# Designing a minibinder for a HicB-like antitoxin

How do you cover a surface that is part oil and part charge? This site on a HicB-like antitoxin domain-containing protein from Candidatus Taylorbacteria mixes hydrophobic and acidic side chains along a helix, beside strands and loops that offer hydrogen bonds. Burying the oily parts is favorable, but burying the polar parts means replacing the water they lose.

Every structure and binding outcome here is computed, not measured.

Target: MGKYTYVAKIEEAEEGGYIAYFPSLPGCHTQGETLEEVLAMAKEVLELYLSVLKDDGETIPKEKKSLIRMGRKMNIPLSVSVA

Starting binder, 94 residues: HKNDKIIIKIAKLFLEAAPKVANKGDFKEVVEELVEKVLKQFGLDKELTEKVKEILLETVFKNRRIRPLPENGKENVIFIKVIIKRALKRVLKQ

Folding the sequences together gives this model.
């Protein structure tokens, strides 16, 4: 079981609500109507994305330390465990 | 794990069918046709098929409305597998 931490960028969507994406994980994104919802959805999609990479035998991209230090925007580190 | 094998097969069939229906104007109708076609090929019972279809369409539709799918073929495969895993996880927990 490995623990992985990636920065989620949270942005307000044009039509309302929030989107979350992970700059270091191409195509890993989700949305929610509230901040609380999008954070929960982002954690779930991160777990699923990493499980897909692991199942496919793909290299899991390393997160950049500079992204983790960017704290003035909605850059939220999210940690998950993948079996 | 049986659920993982189903997810991979559904994702592959999605990708094989997507170019055939990508030219249609209504994305929601395209996704509905693709989901129904793919799930029929797996021989799932009608009740499970309708639940999976409903959750997949909800998941794809929400993601599509707010953020466009990546144009990269590999990212599309990964994203579709993630959406399918999310839908199946929700169905099986019910």
């Amino acid at each position: 079981m490995g623990k992985y931490t990636y920065v989620a960028k949270i942005e307000e969507a044009e039509e309302g609500g929030y989107i979350a994406y992970f700059p270091s994980l191409p195509g890993c994104h989700t949305q929610g109507e509230t901040l609380e919802e999008v954070l929960a959805m982002a954690k779930e999609v991160l777990e699923l994305y990493l499980s897909v990479l692991k199942d496919d035998g793909e290299t899991i991209p390393k997160e950049k330390k500079s992204l983790i230090r960017m704290g003035r925007k909605m850059n939220i580190p999210l940690s998950v465990s993948v079996a | 794990h049986k659920n993982d094998k189903i997810i991979i097969k559904i994702a592959k069939l999605f990708l094989e069918a997507a170019p055939k229906v990508a030219n249609k104007g209504d994305f929601k109708e395209v996704v509905e046709e693709l989901v129904e076609k793919v799930l029929k090929q797996f021989g799932l019972d009608k009740e499970l098929t309708e639940k999976v279809k409903e959750i997949l369409l909800e998941t794809v539709f929400k993601n599509r409305r707010i953020r466009p799918l990546p144009e990269n073929g590999k990212e599309n495969v990964i994203f579709i597998k993630v959406i399918i895993k999310r839908a199946l996880k929700r169905v099986l927990k019910q």

The binder meets the site mainly with its fourth helix, helped by the end of its third and the loop between them. Each variant adds one mutation to the working design, the best so far, and is compared with it. Mutations are always in the binder.

## Pro68Asp

Q: How does Pro68Asp compare with the working design?

A: It probably binds about as well. Neither residue at this loop position holds on to the target. The binder's Arg65 loses its salt bridge to target Glu15, apparently at little cost. Proline stays.

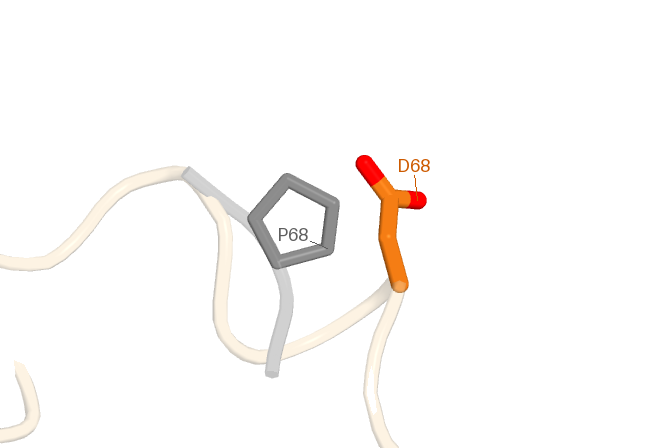
Pro68Asp, with no target residue near enough to draw; close-ups show the old side chain in gray, the new in orange and target residues in blue. Only one of the repeated predictions is pictured each time, with dashes for its possible hydrogen bonds; the text follows the consensus of the predictions, so the two can differ.

## Arg86Met

Q: Would Arg86Met be expected to raise or lower binding?

A: Raise it, most likely, and by a lot. From helix 4, arginine hydrogen-bonds to the target's Thr30 and Met41 backbone, pairs with Glu44 and touches Leu48. Methionine trades the polar links for a place among Met41, Val45 and Leu48, while binder Asn63 picks up a hydrogen bond to Thr30. This oily patch probably suits a flexible, nonpolar side chain better than a charge that must shed water. Met86 joins the working design.

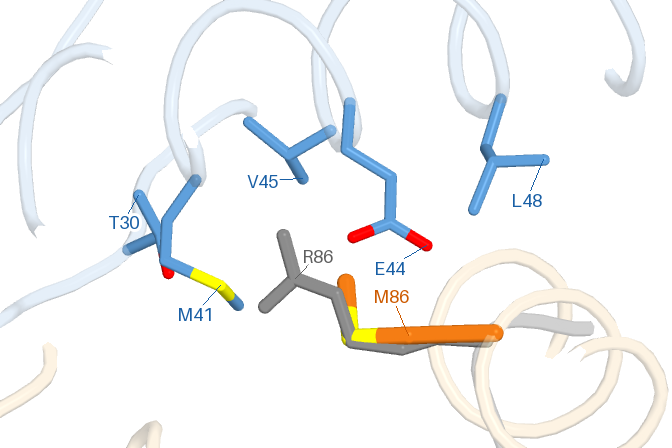
Arg86Met with target Thr30, Met41, Glu44, Val45 and Leu48.

## Lys89Trp

Q: Does Lys89Trp cost us anything?

A: Yes, a great deal of predicted binding. Lysine, a turn further along helix 4, forms a salt bridge with target Glu44. Tryptophan rests against that glutamate but cannot balance its charge, which likely explains the loss. Lysine stays.

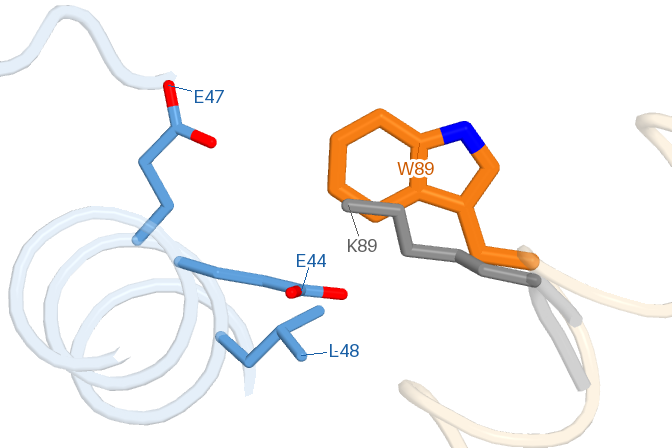
Lys89Trp with target Glu44, Glu47 and Leu48.

## Met86Ser

Q: What does Met86Ser do to affinity?

A: It sharply reduces predicted affinity. Methionine nestles against the target's Met41, Val45 and Leu48, whereas the serine variant cannot be placed reliably on the target. Serine is presumably too short and polar to cover the patch. Methionine stays.

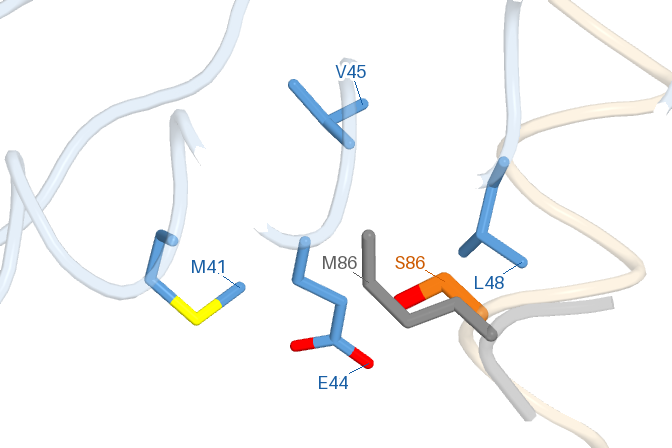
Met86Ser with target Met41, Glu44, Val45 and Leu48.

## Met86Gly

Q: Verdict on Met86Gly?

A: Strongly detrimental, by prediction, and the binding arrangement again becomes uncertain. Glycine has no side chain to offer that patch and tends to loosen helices. Together with arginine and serine, it suggests that this position needs both reach and nonpolar character. We keep methionine.

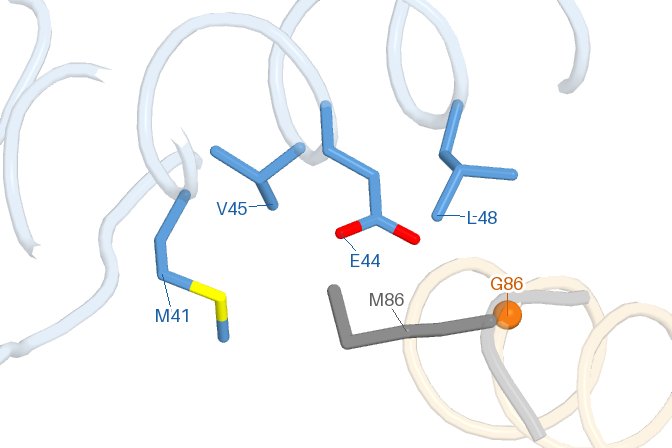
Met86Gly with target Met41, Glu44, Val45 and Leu48.

## Asn63His

Q: Would Asn63His be a step backward?

A: No, the prediction is more like standing still. In helix 3, asparagine hydrogen-bonds to Thr30 on a target strand, and histidine simply leans on it. That hydrogen bond looks replaceable, but nothing is gained, so asparagine stays.

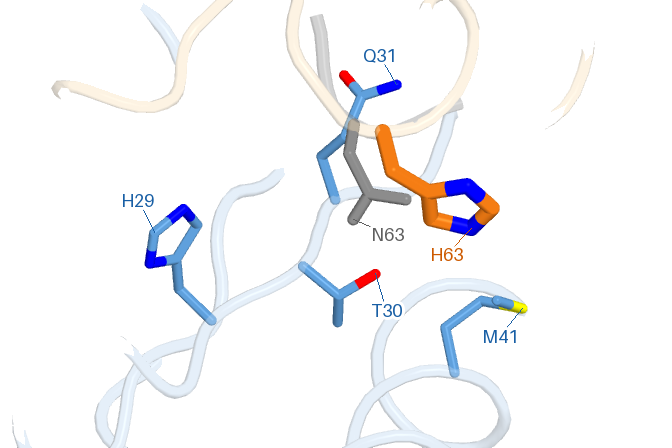
Asn63His with target His29, Thr30, Gln31 and Met41.

## Lys81Pro

Q: How does Lys81Pro measure up to the working design?

A: It probably binds far worse. Lysine lays its hydrocarbon stem against target Val52 and pairs its charged tip with Asp56. With proline, no dependable complex emerges. Proline lacks both that reach and a backbone NH, so it may also distort helix 4. Lysine stays.

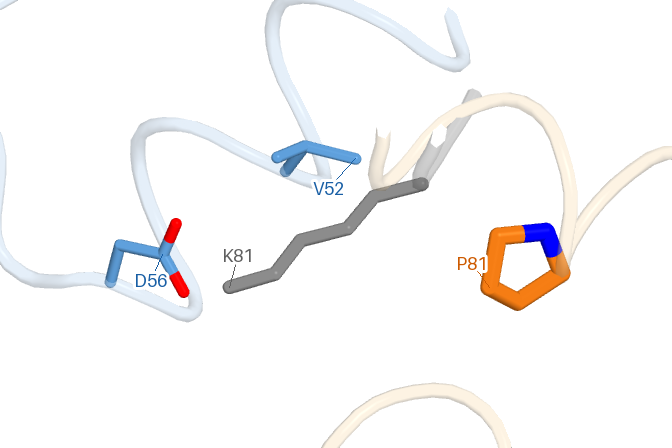
Lys81Pro overlaid on the earlier design's pose, with target Val52 and Asp56.

## Phe79Tyr

Q: Should Phe79Tyr raise or lower binding?

A: Neither; binding would likely be unchanged. Both rings extend from helix 4 to lie against target His29, and the added hydroxyl finds no evident partner. Phenylalanine stays.

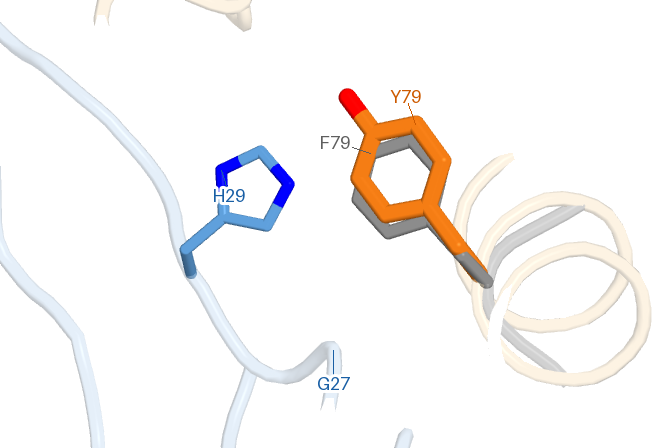
Phe79Tyr with target Gly27 and His29.

## Val82Tyr

Q: Is there a price for Val82Tyr?

A: Yes, a steep one in predicted binding. Valine, in helix 4, fits against the target's Leu48 and Tyr49, while the tyrosine variant has no trustworthy placement. The large ring probably crowds a space where the two helices meet closely. Valine stays.

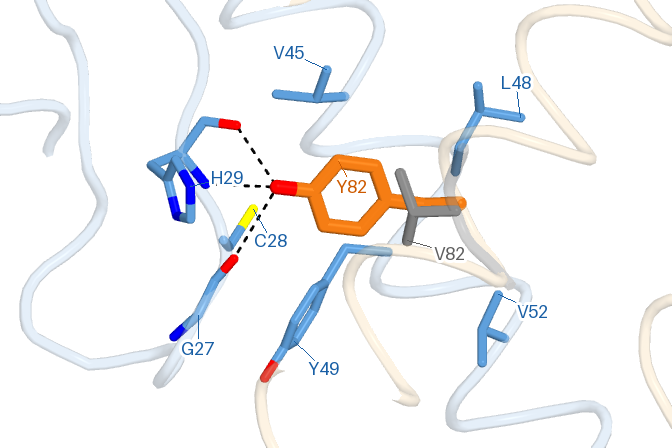
Val82Tyr with target Gly27, Cys28, His29, Val45, Leu48, Tyr49 and Val52.

## Arg67Thr

Q: What happens to affinity with Arg67Thr?

A: Predicted affinity hardly moves. In the working design this loop arginine only grazes target His29, and threonine makes no lasting contact, so there seems little to lose. Arginine stays.

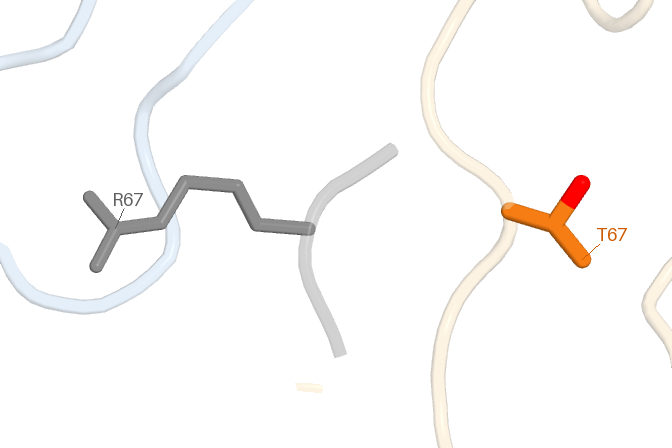
Arg67Thr, with the old binder overlaid on the new pose and no target residue near enough to draw.

## Arg90Glu

Q: And the verdict on Arg90Glu?

A: It is predicted to be highly detrimental. Late in helix 4, arginine forms a salt bridge with target Glu44. Glutamate loses that contact and probably adds repulsion. As at position 89, a positive charge seems to matter, and arginine stays.

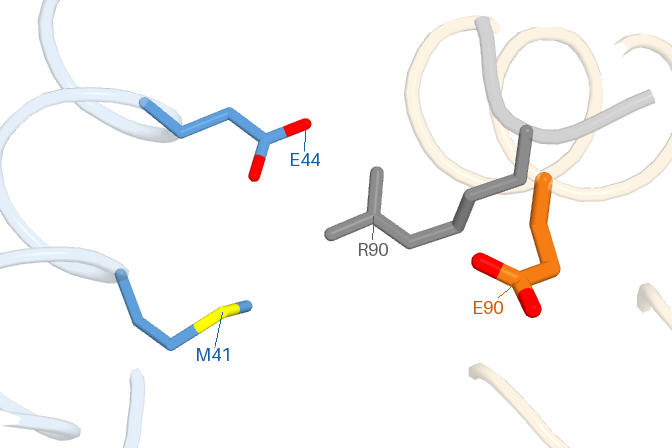
Arg90Glu with target Met41 and Glu44.

## Phe79Leu

Q: Does Phe79Leu set the binder back?

A: Yes, predicted binding worsens. Leucine keeps the contact with target His29 and adds Gly27, while binder Arg65 gains links to the target's Gln31, Glu37 and Met41. However, binder Asn63 loses its bond to Thr30, and Met86 slips off Val45. Poorer seating of Met86 may contribute, but this mixed exchange does not settle the cause. Phenylalanine stays.

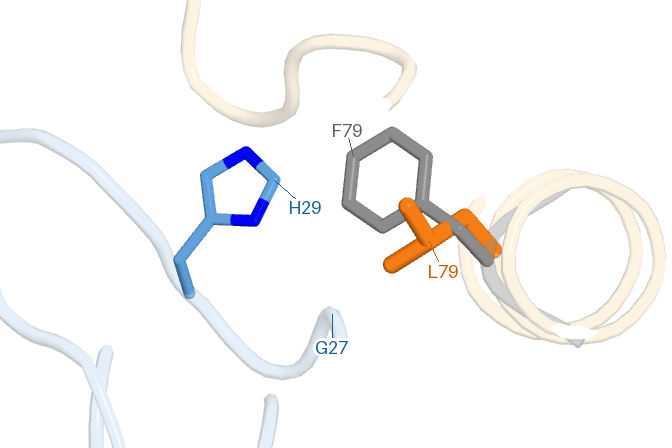
Phe79Leu with target Gly27 and His29.

## Glu75Phe

Q: How does Glu75Phe fare against the working design?

A: It probably matches it. Early in helix 4, glutamate touches target Pro26; phenylalanine finds no regular partner, and the binder shifts. Binder Asn76 now hydrogen-bonds to the Pro26 backbone, and Phe79 reaches target Gly27 and Cys28. Meanwhile, binder Asn63, Lys74 and Met86 let go of Thr30, Glu58 and Val45, respectively. The changes appear to cancel, and glutamate stays.

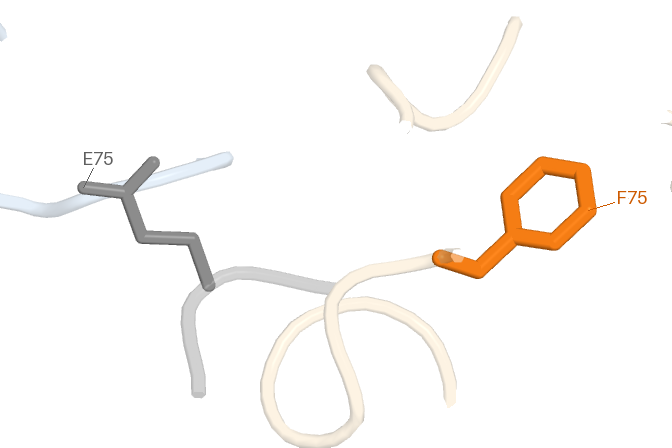
Glu75Phe, with the old binder overlaid on the new pose and no target residue near enough to draw.

## Lys62Leu

Q: Would we expect more or less binding from Lys62Leu?

A: About the same, most likely. This helix 3 lysine just brushes target Gln31. Leucine hydrogen-bonds to Gln31 through its backbone, as lysine did in the starting design, so the side chain seems to matter little. Lysine stays.

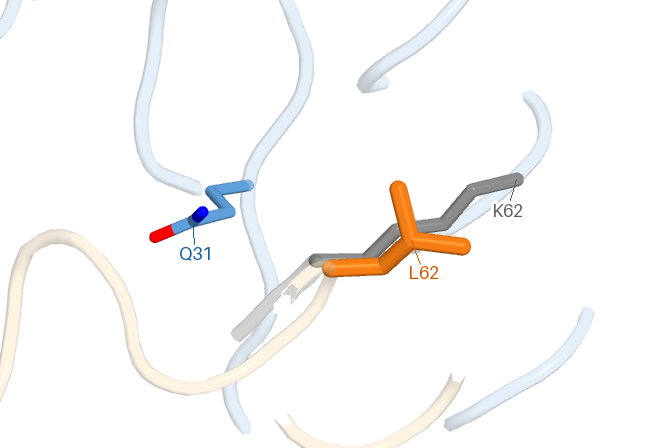
Lys62Leu with target Gln31.

## Phe79Asn

Q: Does Phe79Asn sacrifice any binding?

A: No, it is predicted to gain binding. The ring's contact with target His29 gives way to a hydrogen bond from asparagine to the Gly27 backbone. Binder Arg64 now lies against His29 and hydrogen-bonds to its backbone, and the backbone of binder Ile66 bonds to target Gln31. A small amide may satisfy the target's loop in a way that phenylalanine, tyrosine and leucine do not. Asn79 joins the working design.

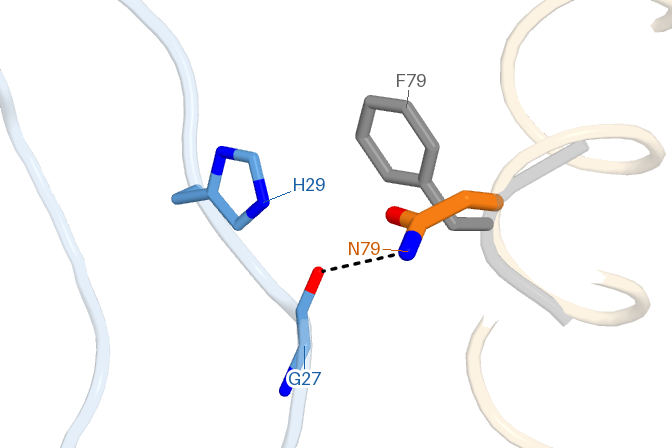
Phe79Asn with target Gly27 and His29.

## Ile80Leu

Q: What does Ile80Leu mean for affinity?

A: It raises predicted affinity, though neither residue at this helix 4 position consistently touches the target. Binder Arg67 gains contact with target Ile19, and Glu75 with Gly27, while binder Lys62 loses its backbone bond to Gln31 and Arg64 leaves His29. These contacts do not explain the gain. Leucine favors helices more than isoleucine does, so it might help from within the binder. Leu80 is carried forward.

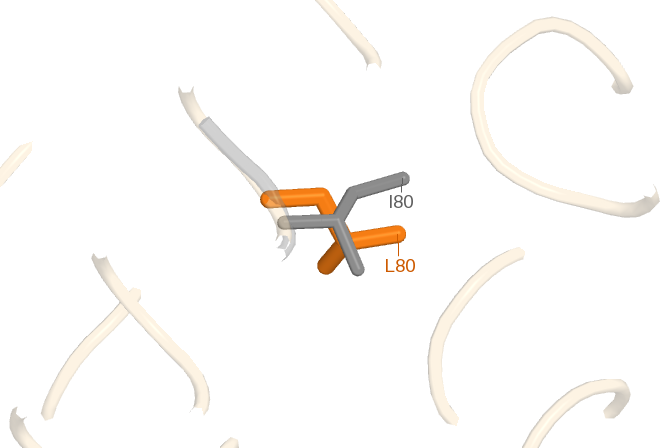
Ile80Leu, with no target residue near enough to draw.

## Val82Thr

Q: What is the call on Val82Thr?

A: Very detrimental, the prediction says. Valine now sits among the target's Val45, Leu48 and Tyr49, and with threonine the binding geometry becomes doubtful. The two are nearly the same shape, so the likely problem is a hydroxyl in oily surroundings. Taken with tyrosine, this points to a small, nonpolar side chain. Valine stays.

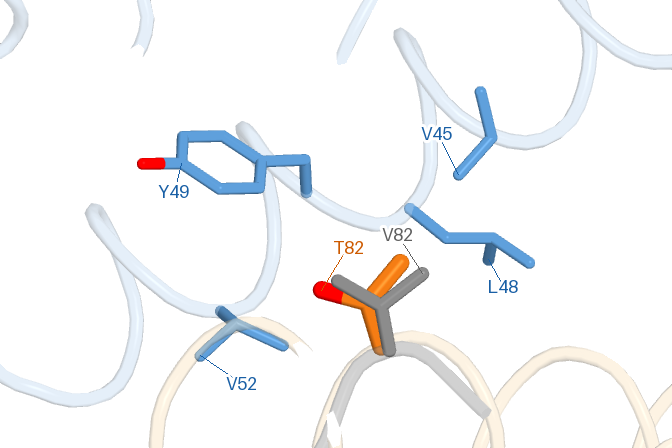
Val82Thr with target Val45, Leu48, Tyr49 and Val52.

## Pro70Leu

Q: Is Pro70Leu a move in reverse?

A: Yes, predicted binding falls steeply, and the variant has no convincing position on the target. Proline's faint touch on target His29 hardly accounts for that. Its rigid ring may instead shape the loop leading into helix 4. Proline stays.

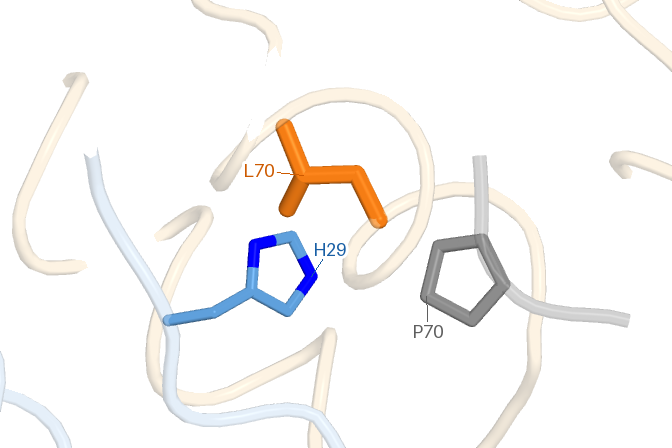
Pro70Leu overlaid on the earlier design's pose, with target His29.

## The resulting design

The best design carries Arg86Met, Phe79Asn and Ile80Leu. It is predicted to bind far better than the starting binder, with a confidently modelled interface.

Final binder: HKNDKIIIKIAKLFLEAAPKVANKGDFKEVVEELVEKVLKQFGLDKELTEKVKEILLETVFKNRRIRPLPENGKENVINLKVIIKMALKRVLKQ

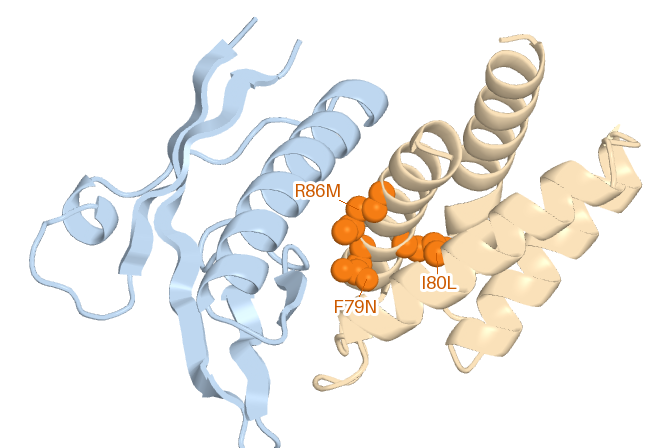
The final complex, with the target in pale blue, the binder in pale orange and the side chains that differ from the start as orange spheres.

## What this target wants

The predictions favor a helix with a nonpolar center and positively charged flanks. Binder position 82 wants a compact hydrophobe, valine, against the target's Val45, Leu48 and Tyr49. Position 86 wants a longer one, methionine, which ends up against Leu48 and Glu44. Around them, Lys89 and Arg90 pair with target Glu44, and Lys81 with Asp56. Binder Lys85 likewise pairs with Asp55, though no variant tests it.

At position 79, the predictions prefer asparagine, bonded to the target's Gly27 backbone, over the rings or leucine. They also favor Leu80 and Pro70, possibly for the binder's own shape. Positions 62, 63, 67, 68 and 75 tolerate the one substitution tried at each.

The changes to avoid, on these predictions, are bulk or polarity at 82, a charged or tiny residue at 86, loss of positive charge beside target Glu44, and proline within the binding helix.